The target was D,D-heptose 1,7-bisphosphate phosphatase from Veillonellaceae.

Target sequence: MRKAAFFDRDGVLNIDSGYVGTTEQFCWLPGAKETLQRLTLLGYTNIVVTNQSGVARGYYTEEAVRQLHRWMCSEVARAGGNIAAVYYCPYLEGALIPAYNKKSDWRKPEPGMVLQACKDYDIDKTRSFLIGDSVRDIQCGQRAGVESYLFMGDNLYEFVNRILAERKKRGII

Starting binder: VERLSEEEGKRIVLERAERKLRRILRASGVDDFELLDSDVVPDESNNDPLGRQRFFVFFFVRLPGGFVFFLFPLFAQQ

Every structure and every change in binding described here was a computational prediction, and none was checked by experiment.

The first round tried R62Y, on the binder's second strand, and the modelled interface deteriorated sharply. Arg62 had only grazed the target's Glu62, yet with tyrosine the binder could no longer be placed reliably. Losing a positive charge near that carboxylate may have mattered, though so faint a contact hardly explained the size of the effect.

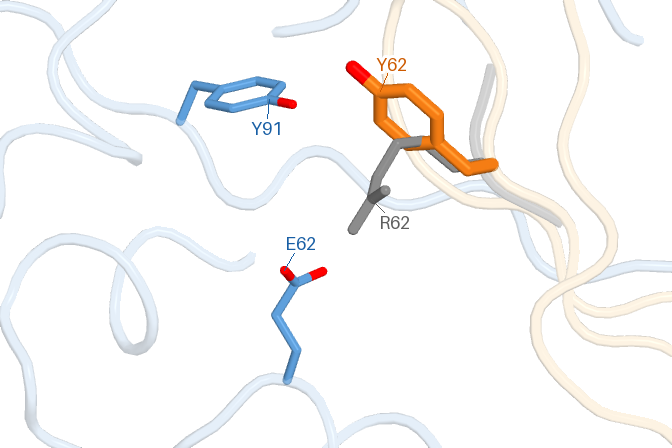
R62Y, with the old side chain in gray, the new one in orange and the target's Glu62 and Tyr91 in blue. Each close-up shows one of several predicted models, with close polar atoms joined by dashes; only those that persist from model to model count as bonds in the text.

D37T, on the first strand, left the prediction essentially unchanged. Asp37 had formed a salt bridge with the target's Arg66, whereas threonine simply rested against it, and the binder's Phe69 picked up the target's His69. The packing perhaps offset the lost charge pair, and the starting design remained the parent.

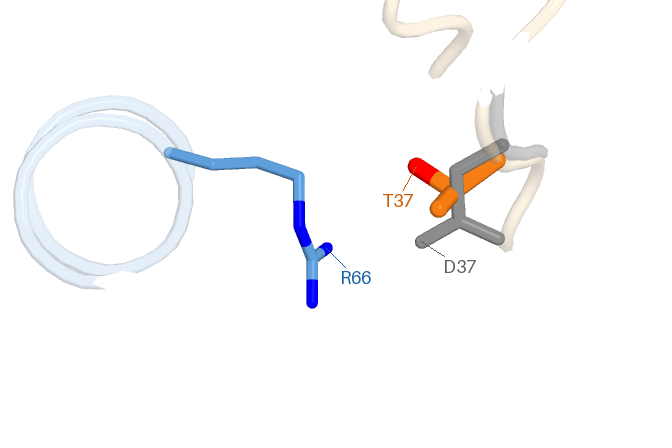
D37T beside the target's Arg66.

On the third strand, F70I was expected to reduce affinity. Phe70 had lain against the target's Ala85 and Tyr121, which the shorter, branched isoleucine scarcely reached. That lost packing was the main visible change, though not necessarily the cause, and the mutation was dropped.

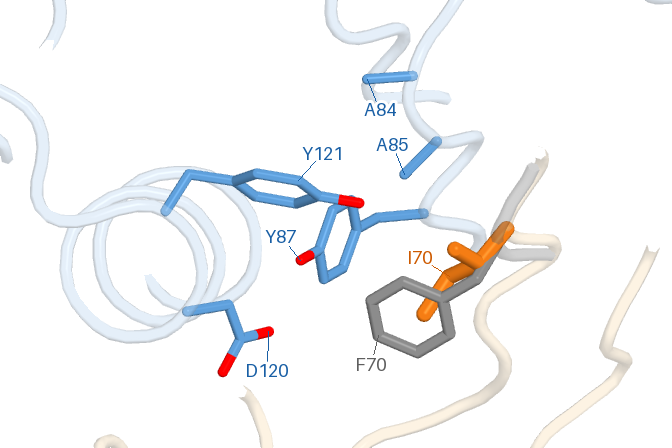
F70I with the target's Ala84, Ala85 and Tyr121.

S28E, in the first helix, came out far behind in the prediction. Ser28 had sat against the target's Lys119 and Asp120, hydrogen bonding to the latter, while the mutant gave no trustworthy binding geometry. A longer, negatively charged side chain was probably unwelcome so close to an aspartate.

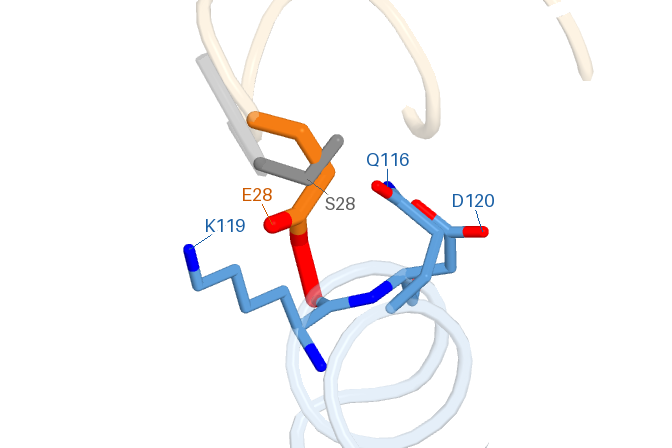
S28E near the target's Gln116, Lys119 and Asp120.

The next round made P64L, in the loop between the second and third strands, and it was expected to hurt. Proline and leucine alike only brushed the target's Lys102, so the contacts offered no explanation. Proline's restricted backbone may have helped to shape the turn.

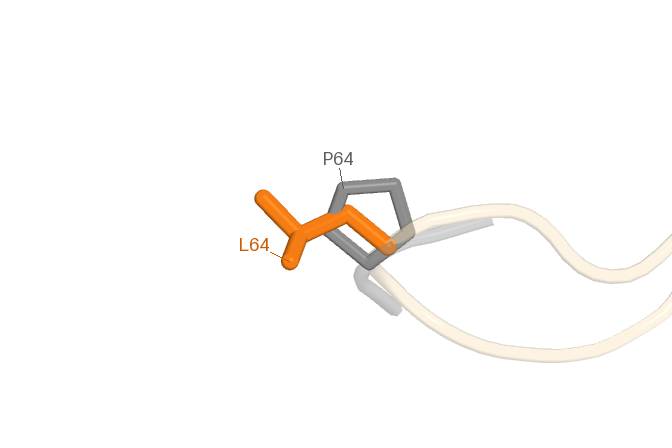
P64L, with no target residue near enough to be drawn.

With V68L, on the third strand, the design was expected to be a much weaker binder. Val68 had nestled against the target's Tyr87 and Trp106, and the leucine variant had no dependable placement. Valine's compact, beta-branched shape suits a strand, and it plausibly fitted against these rings better than a longer side chain could.

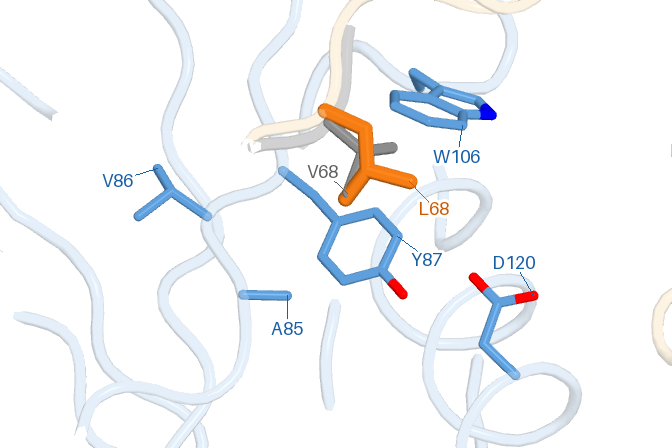
V68L with the target's Val86, Tyr87 and Trp106.

One residue earlier, F67L improved the modelled interface and gave a new parent. Like phenylalanine, leucine contacted the target's Glu62, Tyr88 and Pro90 and made a main-chain hydrogen bond with Tyr88. Nearby, the binder's Phe69 exchanged the target's Arg66 for Val86, while the binder's Asp37 lost its salt bridge and its Phe60 drew away from the target's Tyr88. These shifts did not obviously add up to a gain; the smaller side chain may just have fitted the site more comfortably.

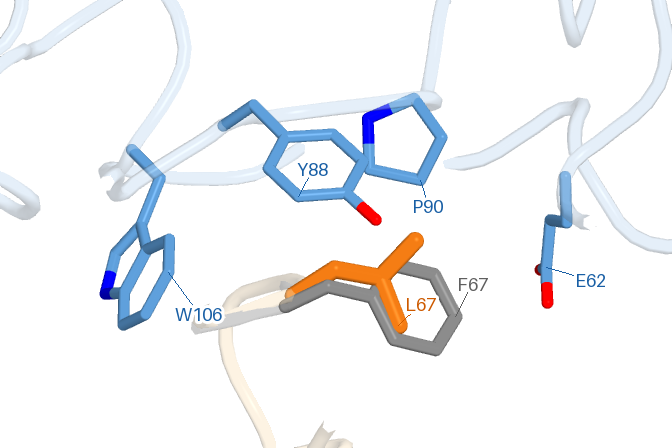
F67L against the target's Glu62, Tyr88 and Pro90.

On that background, L63Y, in the second strand, was expected to enhance affinity greatly. Leu63 had leaned on the target's Trp106 and Gln116. Tyrosine kept both contacts and extended to the target's Asp120, making a hydrogen bond, so a ring with a polar tip seemed well matched to this partly aromatic, partly polar patch. The binder's Ser28 switched its hydrogen bonding from Asp120 to Gln116, its Ile24 reached the target's Tyr121, and its Asp43 formed a salt bridge with the target's Arg78. The mutation was carried forward.

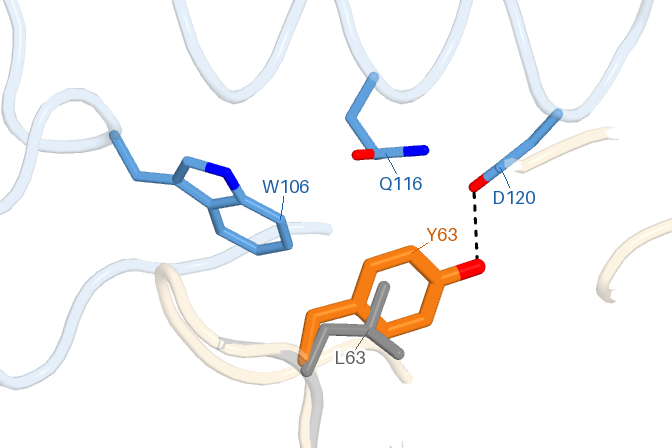
L63Y with the target's Trp106, Gln116 and Asp120.

D43E, in a binder loop, came out level with this parent in the prediction and was not kept. Glutamate gave up the salt bridge to the target's Arg78 and only skimmed Ala77, and the binder's Phe56 and Leu71 lost some packing on the same target helix. Evidently that charge pair was dispensable, as solvent-exposed ones often are.

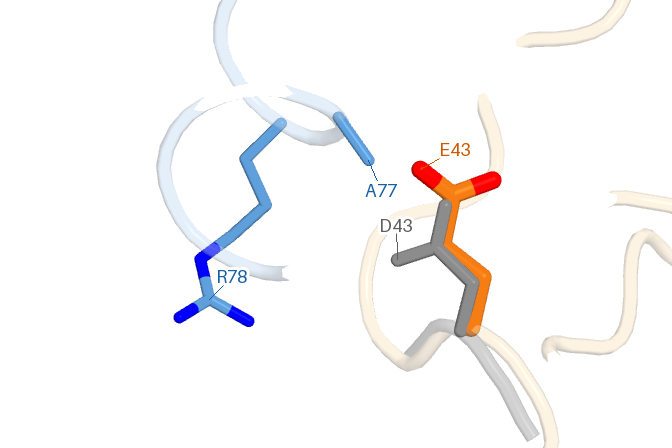
D43E near the target's Ala77 and Arg78.

Back on the second strand, F60K was expected to hurt badly. In the current parent, Phe60 lay against the target's Arg66 and Tyr88; with lysine, no convincing complex emerged. The likely trouble was twofold, since the mutation removed a flat hydrophobic surface and put a positive charge beside an arginine.

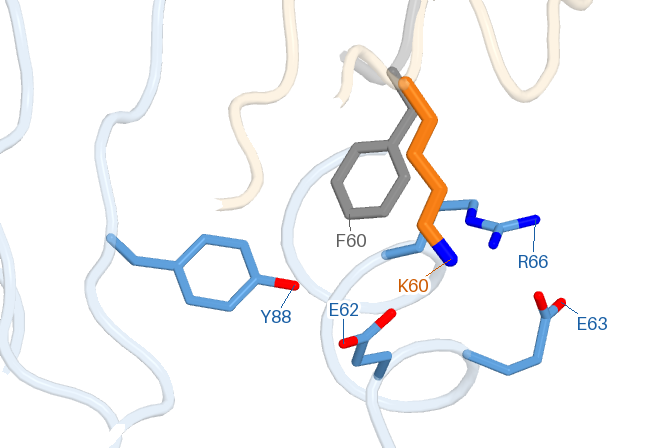
F60K, laid onto the parent's pose, with the target's Glu62, Glu63, Arg66 and Tyr88.

L71F, on the third strand, came out ahead in the prediction. Leu71 had touched the target's Cys73, whereas phenylalanine covered Cys73, Ser74 and Ala77 and preserved the main-chain hydrogen bond with Ala84. The binder's Pro73 also settled against the target's Asn82. The small side chains on this stretch of target helix presumably left room for a broad ring. Phe71 joined Tyr63 and Leu67 in the parent.

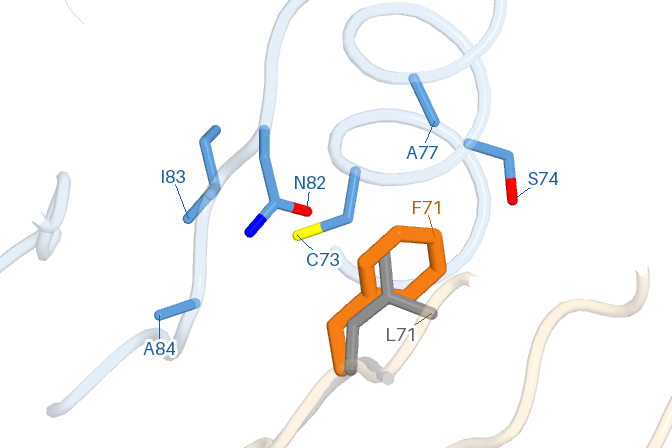
L71F with the target's Cys73, Ser74, Ala77 and Ala84.

The loop mutation G65Y made no appreciable difference to predicted binding. The backbone hydrogen bond to the target's Ser104 survived and the new ring met Trp106, while the binder's Ser45 lost a hydrogen bond to the target's Arg78. There appeared to be room for bulk here but little reward for it, so glycine stayed.

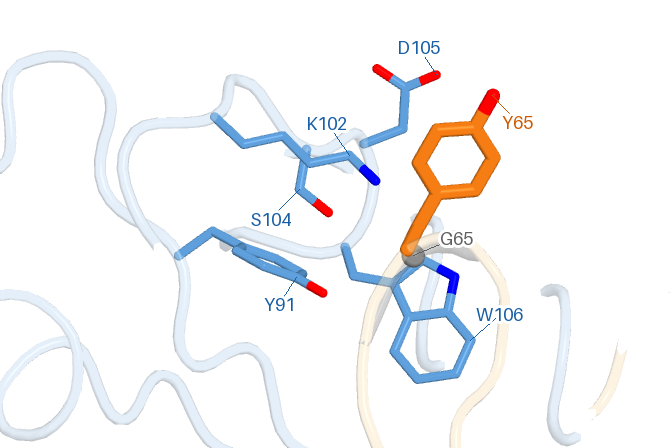
G65Y near the target's Lys102, Ser104 and Trp106.

A27W, in the first helix, was expected neither to help nor to hurt. Alanine had been at the edge of contact with the target's Lys119 and Asp120, and even tryptophan did no more than graze Lys119. The position seemed to lie outside the working interface, and the parent stood.

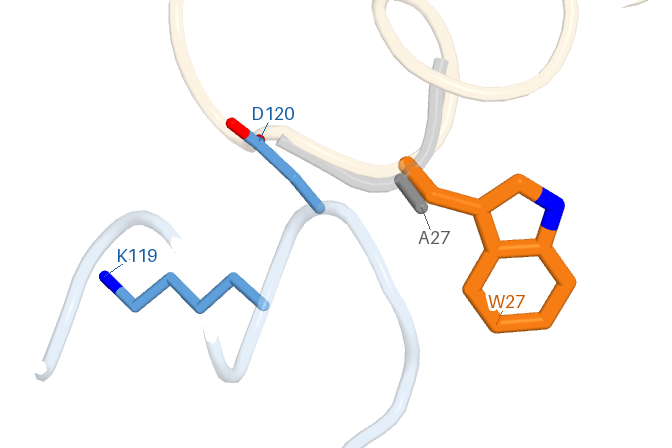
A27W beside the target's Lys119 and Asp120.

With V68Y, the modelled interface deteriorated severely. Tyrosine retained valine's contacts with the target's Tyr87 and Trp106 and added hydrogen bonds to Gln116 and Asp120. However, the binder's Tyr63 lost its packing against Asp120, and its Ser28 moved from Gln116 back to Asp120. The two tyrosines may have competed for one patch. Taken with V68L, the result suggested that this strand position needed a compact side chain, whatever extra bonds a larger one could make.

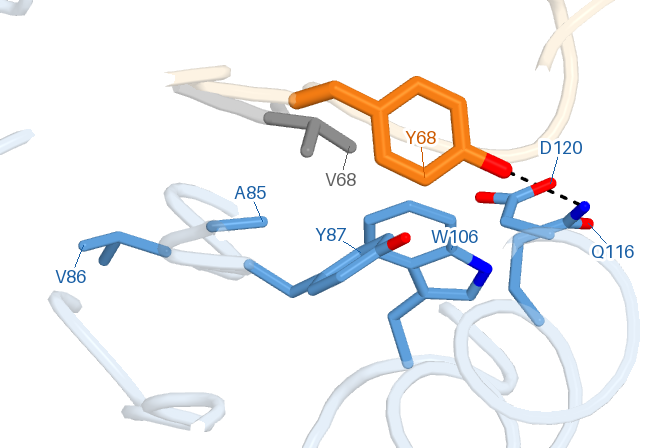
V68Y with the target's Tyr87, Trp106, Gln116 and Asp120.

F70P, further along the third strand, roughly matched the parent in the prediction and was not adopted. Proline made only glancing contact with the target's Ala84, Ala85 and Tyr121, much as isoleucine had on an earlier parent. Loss of the ring's packing therefore could not alone account for the isoleucine result, and the contacts did not reveal why proline, usually awkward in a strand, was tolerated.

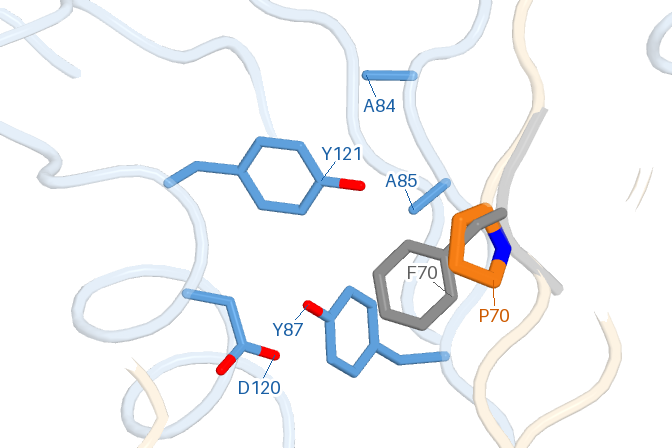
F70P with the target's Ala84, Ala85 and Tyr121.

In the first helix, I24L left the expected affinity about where it was. Both isomers rested on the target's Asp120 and Tyr121, suggesting that branching mattered little here. The hydrogen bond from the binder's Ser45 to the target's Arg78 again disappeared without evident cost, and isoleucine was retained.

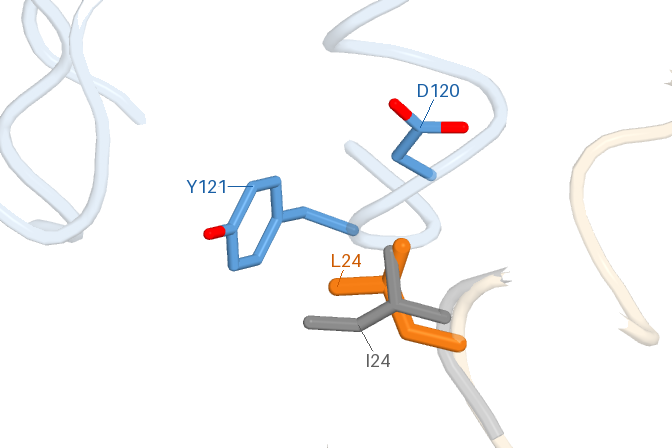
I24L against the target's Asp120 and Tyr121.

P73L, on the third strand, was predicted to be neutral. Leucine kept proline's contact with the target's Asn82 and added Ala77, while the binder's Ser45 once more let go of the target's Arg78. The extra hydrophobic contact apparently brought no net benefit, and the parent was unchanged.

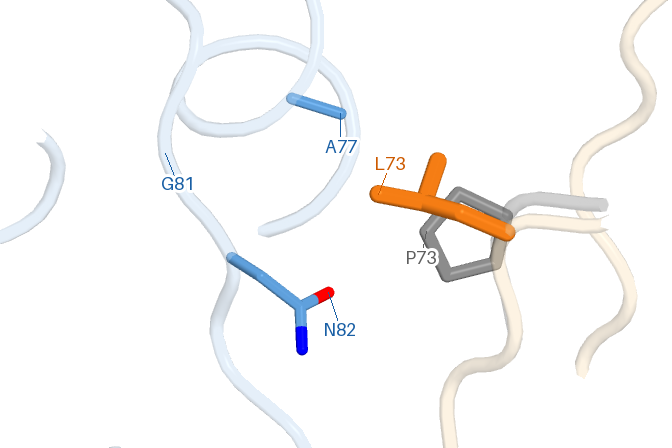
P73L near the target's Ala77, Gly81 and Asn82.

The best design was L63Y/F67L/L71F, which had a confidently modelled interface and was expected to be a much stronger binder than the starting design.

Final binder: VERLSEEEGKRIVLERAERKLRRILRASGVDDFELLDSDVVPDESNNDPLGRQRFFVFFFVRYPGGLVFFFFPLFAQQ

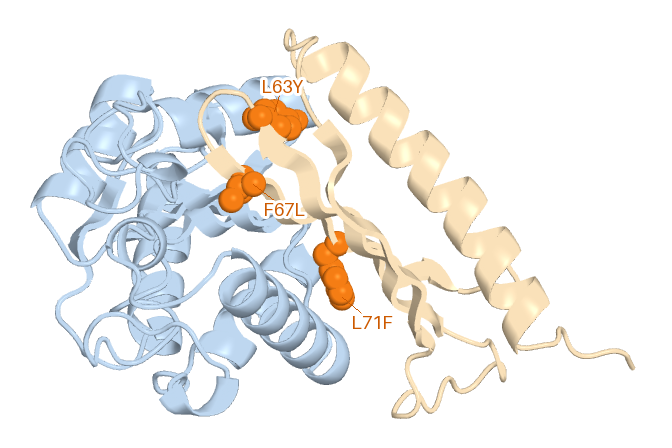
The final complex, with the target in pale blue, the binder in pale orange and the side chains of L63Y/F67L/L71F as orange spheres.

Overall, the predictions favored a binder strand paired with the target's backbone, with binder positions 67, 69 and 71 hydrogen bonded to the target's Tyr88, Val86 and Ala84. Along that strand they preferred leucine to phenylalanine at 67, a compact valine at 68 against the target's Tyr87 and Trp106, and phenylalanine at 71 over the target's Cys73, Ser74 and Ala77. The largest predicted gain came from tyrosine at binder position 63, spanning the target's Trp106 and Asp120. The binder's Ser28, Phe60, Arg62 and Pro64 each looked worth keeping, although only one replacement was tried for each.

The predictions disfavored larger side chains at binder position 68 and charges placed next to like charges, as with glutamate at 28 by the target's Asp120 or lysine at 60 by its Arg66. They were largely indifferent to the mutations tried at binder positions 24, 27, 37, 43, 65 and 73, and mixed at 70. What they rewarded was a well-fitted hydrophobic or aromatic side chain on or beside the paired strand, and added contacts alone were no guarantee of a gain.